User: Which surface does the binder cover? The target is a DUF2197 domain-containing protein from Chloroflexota, and the binder is an antibody Fv.

Target: MHVRCTYCRQSNNLSRDFMVQAVAEAQEQKLKYFKVECINCRKLIKVPVSQMKRYVPDLPAQAEEDTA

Starting design: VH: QVQLVESGGGVVRPGRSLRLSCAASGFTFRFYAMNWVRQAPGKGLEWVAYITQDGYNKYYRDSVKGRFTISRDDSKNTLYLQMNSLRTEDTAVYYCARNLLDLRDDGDYDTGLDVWGLGTTVTVSS VL: DIVMTQSPLSLSVTPGEPASISCRSSQSVVDSGGDNRLDWYLQKPGHSPQLLIYLASNRASGVPDRFSGSGSGTEYTLKISRVEAEDVGVYYCMQSVTRPDTFGQGTKLEIK

A model of the two together, with the target as the first chain:
């Protein structure tokens, strides 16, 4: 997943493995977004958890409970 | 408890190699950008290398570029510094340090090296 | 590289009295979002460095309120309102606006 820095316009790449763990942590801590440091200007990009969830649709605990 | 512990230092001759390790515990290591900082005997602090949260980007001070490689293994919660072609000027205590990241704060002011390891000593002498 | 110059390089302070350490940068350390990317660290004798102040004026977790930072652009100051024995060590400023990150040369604080 690519996110553009709001300060310097640098495109930052988030790997699927990173997003899987970030979404799990965000759900546990009830976070609306996750902070990612921009590779160019080093300011924090606030990435919506809902946006990352599109790349990691299945958290096993919730998916098992609601599918029936 | 949040902790960083370096290892792998030693005494070597110029031109030899060492690999430093930094074991992380008490926090989710893969979320943090990581640094190596060194301190020569009786001298100040000197930044050496940086690796991004996802490991894709690495930066080095000019005097070590091409000789040192920073890397991370997130499955082992470990940061590495491979040091090749060591010189007497590389003699120092080497610290690993993590960038501040506060996920529960809405601010965008997560800078600074908020956790430092204990340091490991590298001595390069003939 | 941005050169960070600290003054004084050494100071000796009577317990309970204030102390002030200056840090000057060869270029602005203000980032694209307007933040002063200037940190302060304390290295106590025999210990690793510890973060005191980040973004010029924010105290790190657990740092007593007698420590304060101020400044902008190229000029920054760390103040200790009442020096205590546990404040002994070497103080470093650091910039992180332009790679490579660079430290000042350090200021050694001693108790009279």
């Amino acid at each position: 997943m690519h996110v553009r820095c709001t300060y310097c316009r640098q495109s930052n790449n988030l790997s699927r493995d990173f997003m899987v763990q970030a979404v799990a942590e965000a759900q546990e801590q009830k976070l609306k977004y996750f902070k990612v440091e921009c590779i160019n200007c080093r300011k924090l990009i606030k990435v919506p958890v809902s946006q990352m969830k599109r790349y990691v649709p299945d958290l096993p605990a919730q998916a098992e409970e609601d599918t029936a | 408890q949040v902790q960083l512990v370096e290892s792998g230092g030693g005494v070597v001759r110029p031109g030899r190699s060492l690999r430093l390790s930094c074991a992380a515990s008490g926090f989710t290591f893969r979320f943090y950008a990581m640094n190596w900082v060194r301190q020569a005997p009786g001298k100040g602090l000197e930044w050496v290398a940086y690796i991004t949260q996802d490991g894709y980007n690495k930066y080095y001070r000019d005097s070590v570029k091409g000789r040192f490689t920073i890397s991370r293994d997130d499955s082992k919660n470990t940061l590495y510094l491979q040091m090749n072609s060591l010189r007497t000027e590389d003699t120092a205590v080497y610290y690993c340090a993590r960038n501040l990241l506060d996920l529960r704060d809405d601010g965008d002011y997560d800078t600074g090296l908020d956790v430092w390891g204990l340091g490991t000593t590298v001595t390069v002498s003939s | 590289d941005i050169v960070m110059t600290q003054s004084p390089l050494s100071l000796s302070v009577t317990p309970g009295e204030p102390a002030s350490i200056s840090c000057r940068s060869s270029q602005s350390v203000v980032d694209s979002g307007g933040d002063n990317r200037l940190d302060w660290y304390l290295q106590k004798p025999g210990h690793s460095p510890q973060l005191l102040i980040y973004l010029a004026s924010n105290r790190a977790s657990g740092v007593p309120d007698r420590f304060s930072g101020s400044g902008s652009g190229t000029e920054y100051t760390l103040k200790i309102s009442r020096v205590e024995a546990e404040d002994v060590g070497v103080y470093y400023c650091m910039q992180s606006v332009t790679r490579p990150d660079t430290f000042g040369q350090g200021t050694k604080l001693e108790i009279k």

Model: It covers one face of a helix and the neighbouring strands, including the target's Phe34 to Lys46, where hydrophobic and charged side chains mix. Every structure and binding effect here is inferred by computation, and none is measured. Numbering runs sequentially along each chain, without an antibody scheme. Each step modifies the template, meaning the best design so far.

User: What does light-chain p.Gly33His do?

Model: It is predicted to diminish binding. Glycine only grazes the target's Tyr7 and Lys43. Histidine rests against both, plus Cys8 and Cys41, and hydrogen-bonds to the target backbone. However, light-chain Asp31 loses its salt bridge to target Lys43, which may outweigh the new contacts.

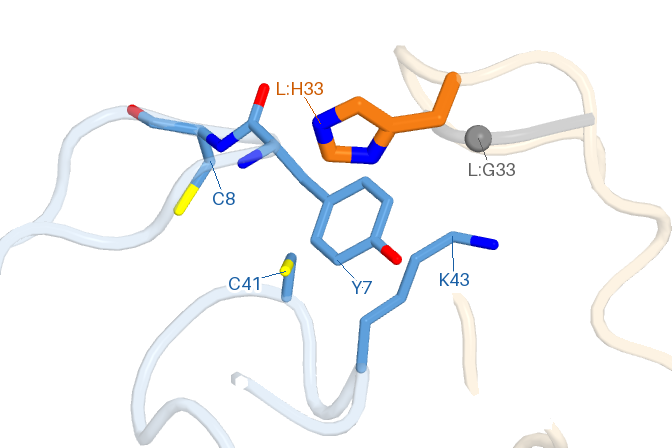
Light-chain p.Gly33His, with the old side chain gray, the new one orange, and target Tyr7, Cys8, Cys41 and Lys43 blue. Throughout, dashed lines are the polar contacts of just the one model drawn; the text counts only contacts that most of the models share.

User: And heavy-chain p.Gln53Tyr?

Model: Predicted affinity rises sharply, and this becomes the template. Glutamine's hydrogen bond to the backbone of target Glu37 gives way to tyrosine packing against target Phe18, Val36 and Ile39. An aromatic ring probably covers this hydrophobic patch better than a polar amide can. Nearby, heavy-chain Thr52 also settles against target Ile39.

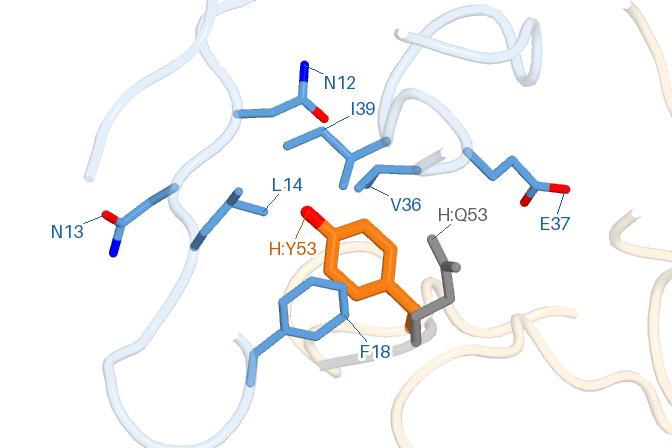
Heavy-chain p.Gln53Tyr beside target Phe18, Val36, Glu37 and Ile39.

User: What about heavy-chain p.Asp102Glu?

Model: Predicted affinity holds level, so the template stays. Either residue hydrogen-bonds to target Lys35 through its own backbone, which may explain why a longer side chain matters little.

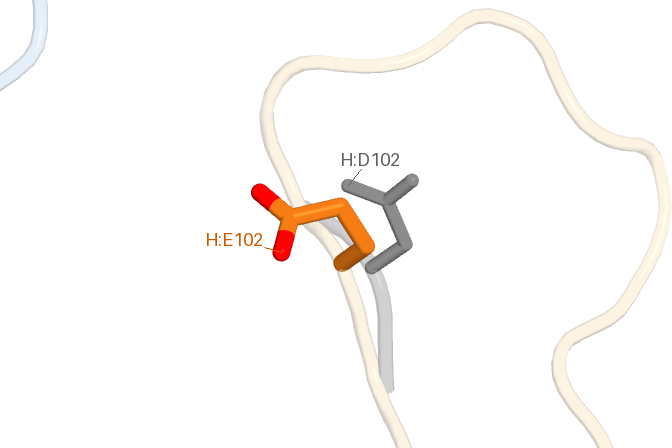
Heavy-chain p.Asp102Glu, with no target residue near enough to draw.

User: How does light-chain p.Asp35Tyr fare?

Model: The modelled interface is about as good as before, and aspartate stays. Its salt bridge to target Lys43 disappears, and tyrosine finds no steady partner. Backbone hydrogen bonds gained by the heavy-chain CDR3 loop may compensate, or the bridge may contribute little.

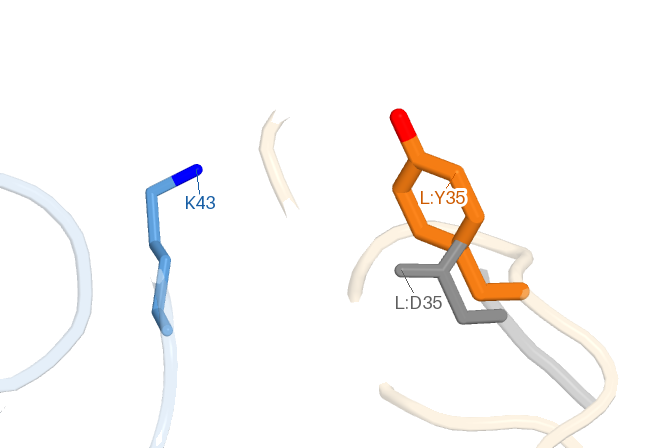
Light-chain p.Asp35Tyr near target Lys43.

User: What happens with heavy-chain p.Leu101Phe?

Model: It is predicted to destabilize the complex severely. Leucine lies against target Lys35, and phenylalanine reaches Phe34 as well. Yet heavy-chain Asn99 loses its hydrogen bond to target Glu37, and heavy-chain Tyr50 its packing against target Arg42. The larger ring seems to disturb its neighbours.

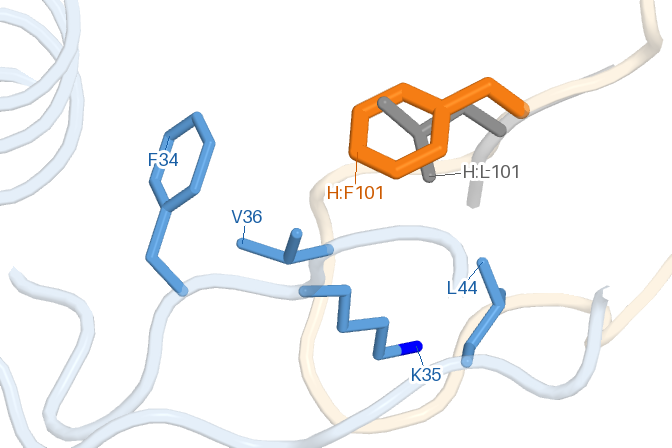
Heavy-chain p.Leu101Phe with target Phe34, Lys35, Val36 and Leu44.

User: And heavy-chain p.Phe31Arg + light-chain p.Arg99Asp?

Model: Predicted affinity falls steeply. In the template, the phenylalanine nestles among target Phe18, Gln21, Ala22, Glu25 and Phe34, while the arginine lies against target Arg42 despite their shared charge. The variant cannot be placed reliably, so its contacts are unknown. Losing aromatic packing is a plausible cause, but neither substitution is isolated.

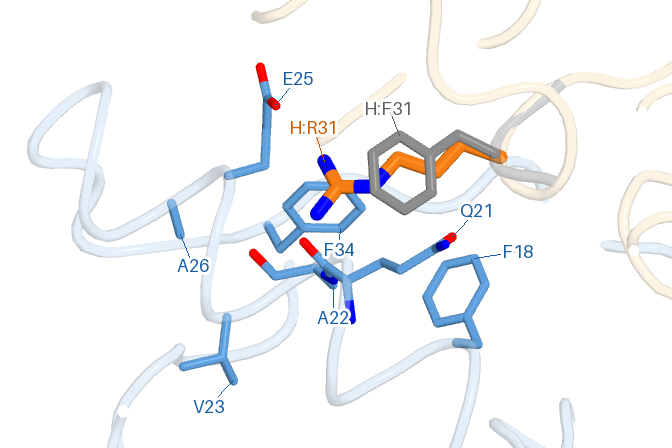
Heavy-chain p.Phe31Arg, overlaid on the template's pose, near target Phe18, Gln21, Glu25 and Phe34.

User: What about heavy-chain p.Phe31Tyr + p.Asp54Glu?

Model: The pair is predicted to impair binding greatly, and no dependable binding arrangement emerges. Tyrosine adds a hydroxyl to a ring seated against the target helix, while glutamate lengthens a side chain that only brushes target Ile39. Either could be responsible.

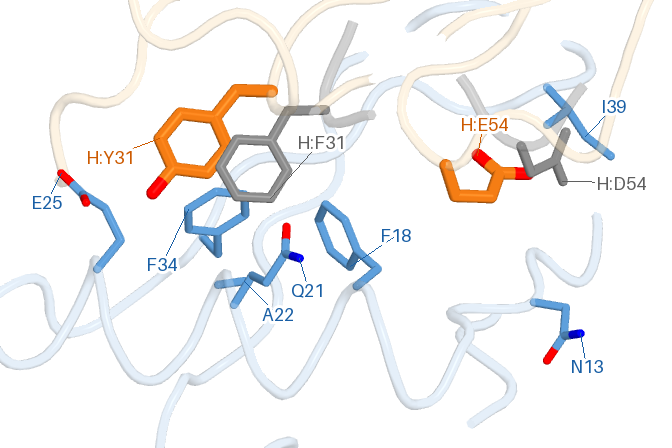
Heavy-chain p.Phe31Tyr + p.Asp54Glu with target Phe18, Ala22, Phe34 and Ile39.

User: How about heavy-chain p.Leu103Asp + p.Gly107Trp?

Model: The modelled interface deteriorates drastically, leaving the binder's position uncertain. In the template, the leucine touches target Phe34, and the glycine's backbone hydrogen-bonds to target Lys35. A charge beside a hydrophobic ring could be costly, as could bulk where there is no side chain, but this step cannot separate them.

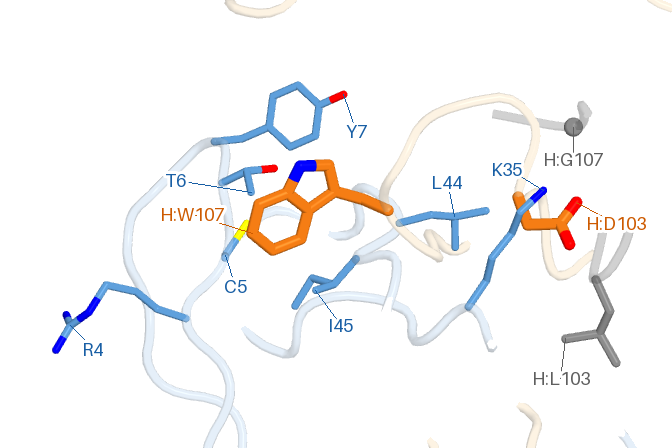
Heavy-chain p.Leu103Asp + p.Gly107Trp, overlaid on the template's pose, near target Tyr7, Lys35 and Leu44.

User: What comes of heavy-chain p.Tyr109Met + p.Asp110Gln?

Model: Together they are predicted to boost binding, and both enter the template. The old residues hardly reach the target, whereas methionine lies along target Arg42 and Lys43, and glutamine against Leu44. Flexible, uncharged side chains may fit this strand more closely, though neither earns the credit alone. Contacts also change along the loop, where heavy-chain Arg104 trades a hydrogen bond with target Lys35 for one with the backbone of Gln29.

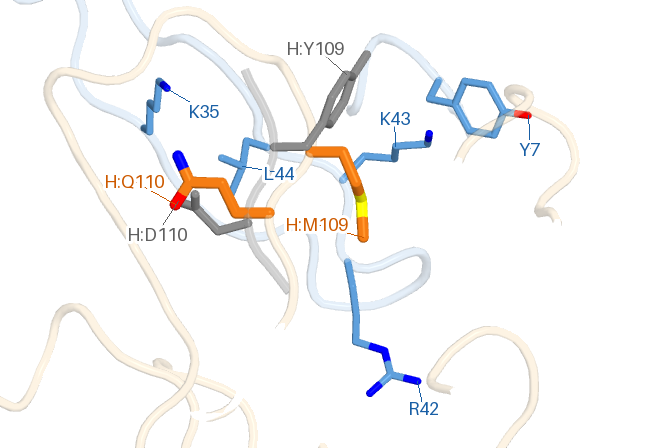
Heavy-chain p.Tyr109Met + p.Asp110Gln beside target Arg42, Lys43 and Leu44.

User: And heavy-chain p.Asp54Pro?

Model: It is predicted to diminish binding strongly. Aspartate only skims target Ile39, and proline gains contact with target Phe18. But the binder shifts, and heavy-chain Thr28 and Arg30 lose packing against the target helix. Proline's constrained backbone may reshape its loop at the expense of the wider fit.

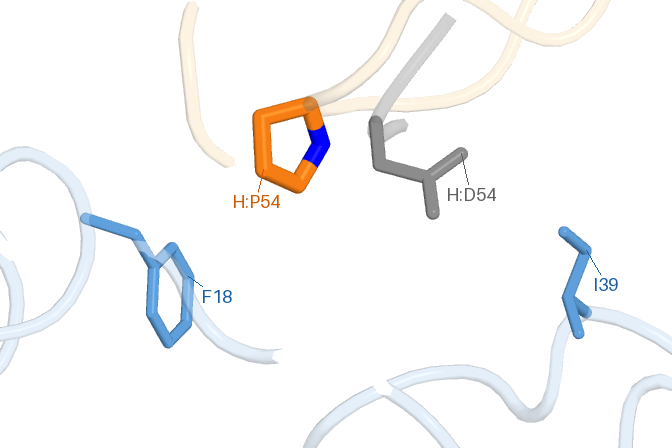
Heavy-chain p.Asp54Pro with target Phe18 and Ile39.

User: What does heavy-chain p.Phe31Leu do?

Model: Predicted affinity falls. Leucine meets the same target residues, Phe18, Gln21, Ala22, Glu25 and Phe34, while neighbouring heavy-chain Arg30 changes polar partners. The contacts offer no clear explanation, though leucine may fill the site less fully than a flat ring.

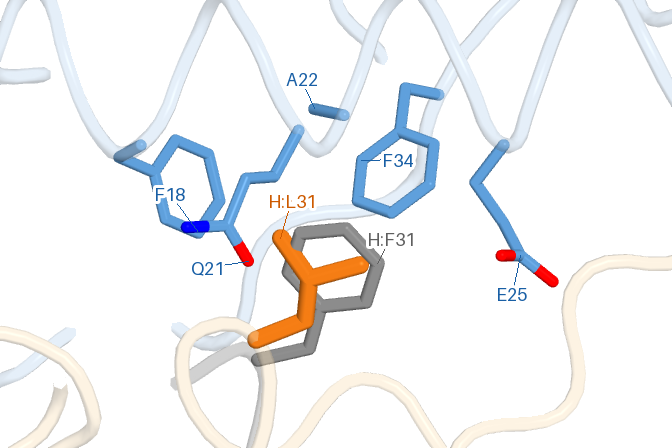
Heavy-chain p.Phe31Leu among target Phe18, Gln21, Ala22, Glu25 and Phe34.

User: How does heavy-chain p.Leu103Gln fare?

Model: Predicted binding is essentially unchanged, and the template keeps leucine. Glutamine preserves the packing against target Leu31 and Phe34, and also touches target Lys35 and hydrogen-bonds to its backbone. Heavy-chain Asp102 and Arg104 lose hydrogen bonds, perhaps cancelling that gain.

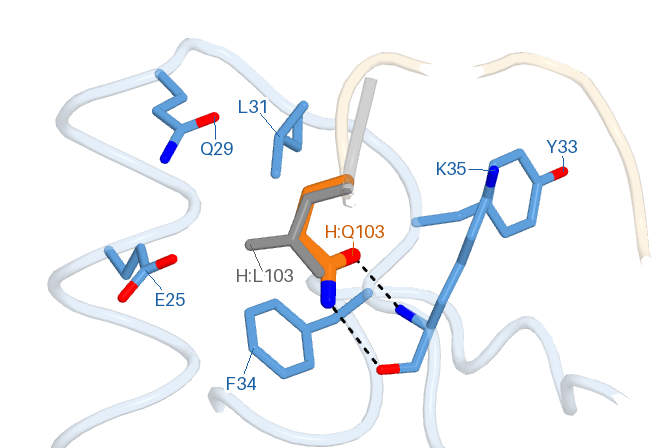
Heavy-chain p.Leu103Gln beside target Leu31, Phe34 and Lys35.

User: And heavy-chain p.Leu103Val?

Model: The modelled interface deteriorates sharply. Valine still touches target Leu31 and Phe34, but heavy-chain Arg104 loses its bond to target Gln29, and heavy-chain Met109 its packing against target Arg42. Since glutamine is tolerated, shape probably matters more than hydrophobicity: valine is shorter and branches right beside the backbone.

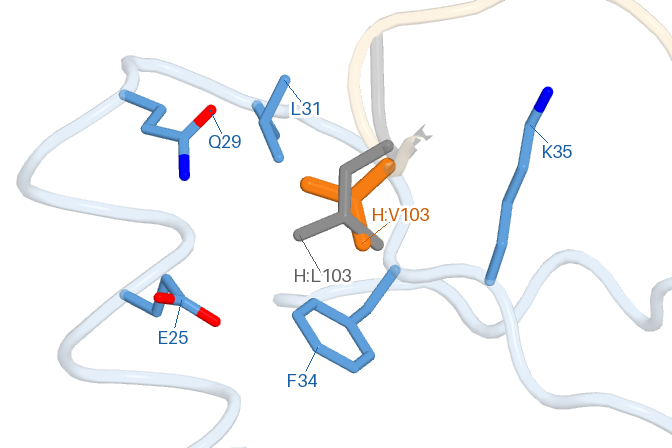
Heavy-chain p.Leu103Val beside target Gln29, Leu31 and Phe34.

User: What about heavy-chain p.Asn99Gly + p.Met109Tyr?

Model: This step is predicted to destabilize the complex greatly. Glycine gives up asparagine's hydrogen bond to target Glu37, while the restored tyrosine packs against target Arg42 and Lys43 as methionine does. Loop contacts with target Gln29, Leu31 and Lys46 also go. A looser loop could explain this, but the substitutions' separate effects are unknown.

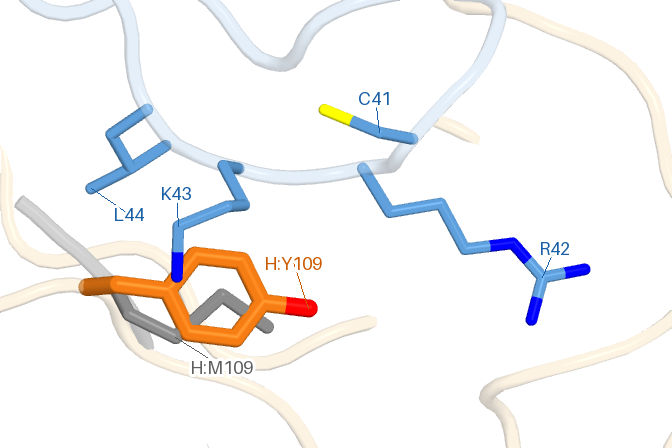
Heavy-chain p.Met109Tyr with target Cys41, Arg42, Lys43 and Leu44.

User: What happens with heavy-chain p.Tyr53Asn?

Model: Predicted affinity falls a long way. The template's tyrosine covers target Leu14, Phe18, Val36 and Ile39, whereas asparagine scarcely reaches Phe18 and Val36. As with glutamine here, an amide appears to be a poor match for this hydrophobic patch.

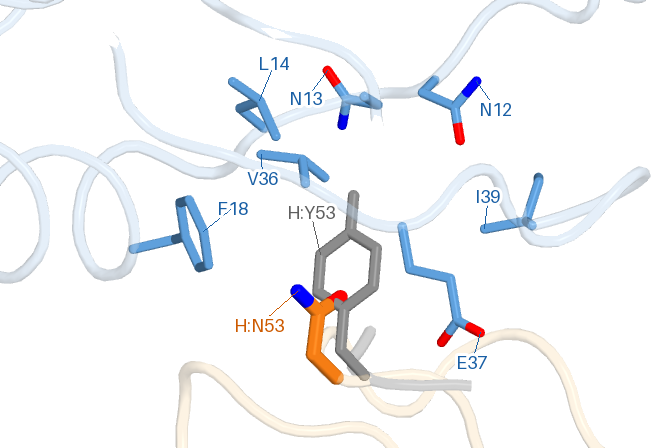
Heavy-chain p.Tyr53Asn near target Leu14, Phe18, Val36 and Ile39.

User: And heavy-chain p.Asp102Gln + light-chain p.Arg99Glu?

Model: They are predicted to impair binding severely. Glutamine keeps the backbone hydrogen bond to target Lys35. Glutamate removes a like-charge pairing with target Arg42, but makes only glancing contact there and forfeits arginine's hydrogen bond to the backbone of target Asn40. That bond may matter more than the repulsion, although the paired change leaves this open.

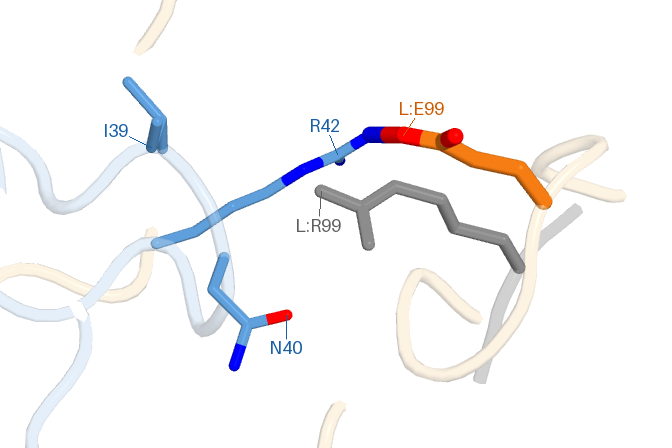
Light-chain p.Arg99Glu near target Ile39, Asn40 and Arg42.

User: How about heavy-chain p.Asp54Asn?

Model: Predicted affinity hardly moves, so the template stands. Like aspartate, asparagine sits at the fringe of target Ile39, and it also brushes Asn13. The negative charge appears dispensable when the shape is preserved.

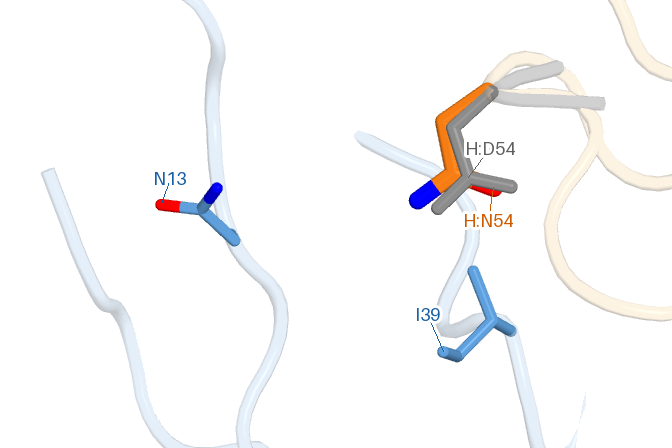
Heavy-chain p.Asp54Asn with target Asn13 and Ile39.

User: What does heavy-chain p.Gly107Tyr do?

Model: It is predicted to diminish binding greatly. The backbone hydrogen bond to target Lys35 survives, but heavy-chain Met109 and Gln110 lose their packing against target Arg42 and Leu44, respectively. Accommodating a large ring probably distorts the loop.

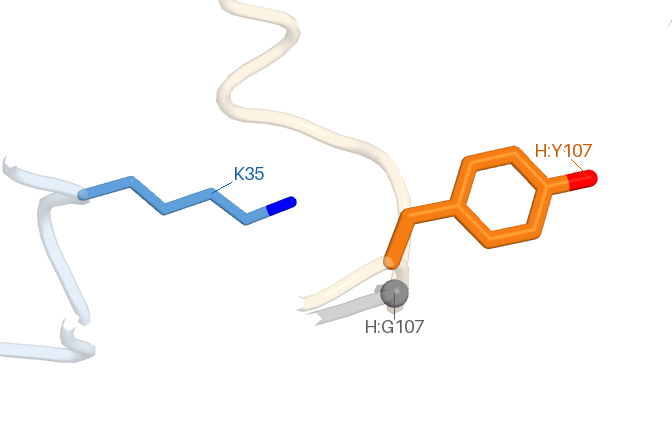
Heavy-chain p.Gly107Tyr beside target Lys35.

User: Which design is best overall?

Model: It is the template carrying heavy-chain p.Gln53Tyr + p.Tyr109Met + p.Asp110Gln. Its predicted affinity is far above the starting design's, and its interface is modelled with confidence.

Final design: VH: QVQLVESGGGVVRPGRSLRLSCAASGFTFRFYAMNWVRQAPGKGLEWVAYITYDGYNKYYRDSVKGRFTISRDDSKNTLYLQMNSLRTEDTAVYYCARNLLDLRDDGDMQTGLDVWGLGTTVTVSS VL: DIVMTQSPLSLSVTPGEPASISCRSSQSVVDSGGDNRLDWYLQKPGHSPQLLIYLASNRASGVPDRFSGSGSGTEYTLKISRVEAEDVGVYYCMQSVTRPDTFGQGTKLEIK

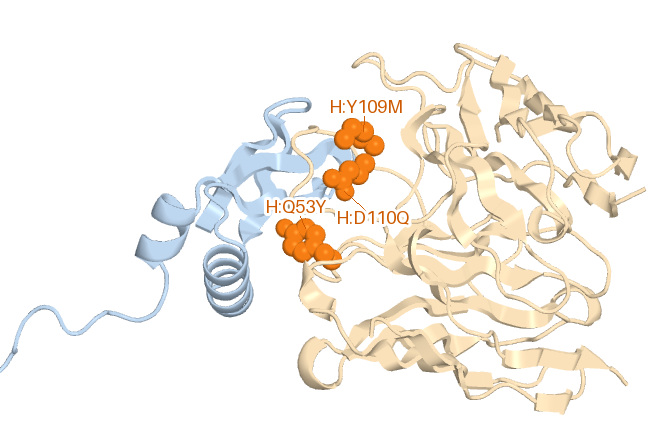
The whole complex, with the target pale blue, the binder pale orange, and side chains that differ from the start as orange spheres.

User: What does this target want from a binder?

Model: The predictions favor aromatic side chains on its hydrophobic surface: heavy-chain Phe31 against the target helix and Phe34, and heavy-chain Tyr53 over target Leu14, Phe18, Val36 and Ile39. Along the strands, they favor a heavy-chain CDR3 that hydrogen-bonds through its backbone, with leucine at 101, leucine or glutamine at 103, glycine at 107, and Met109 paired with Gln110.

The favored design also keeps heavy-chain Tyr50 and Asn99 bonded to target Glu37, light-chain Arg99 bonded to the backbone of target Asn40, and light-chain Asp31 and Asp101 paired with target Lys43 and Arg42, though none of these is varied alone. Conservative substitutions are tolerated at heavy-chain 54 (asparagine) and 102 (glutamate), and light-chain 35 accepts tyrosine.

In the heavy chain, the predictions argue against leucine at 31, amides at 53, proline at 54, valine at 103, and large rings at 101 or 107. In the light chain, they disfavor histidine at 33. A new contact often fails to improve predicted binding when it unsettles those around it.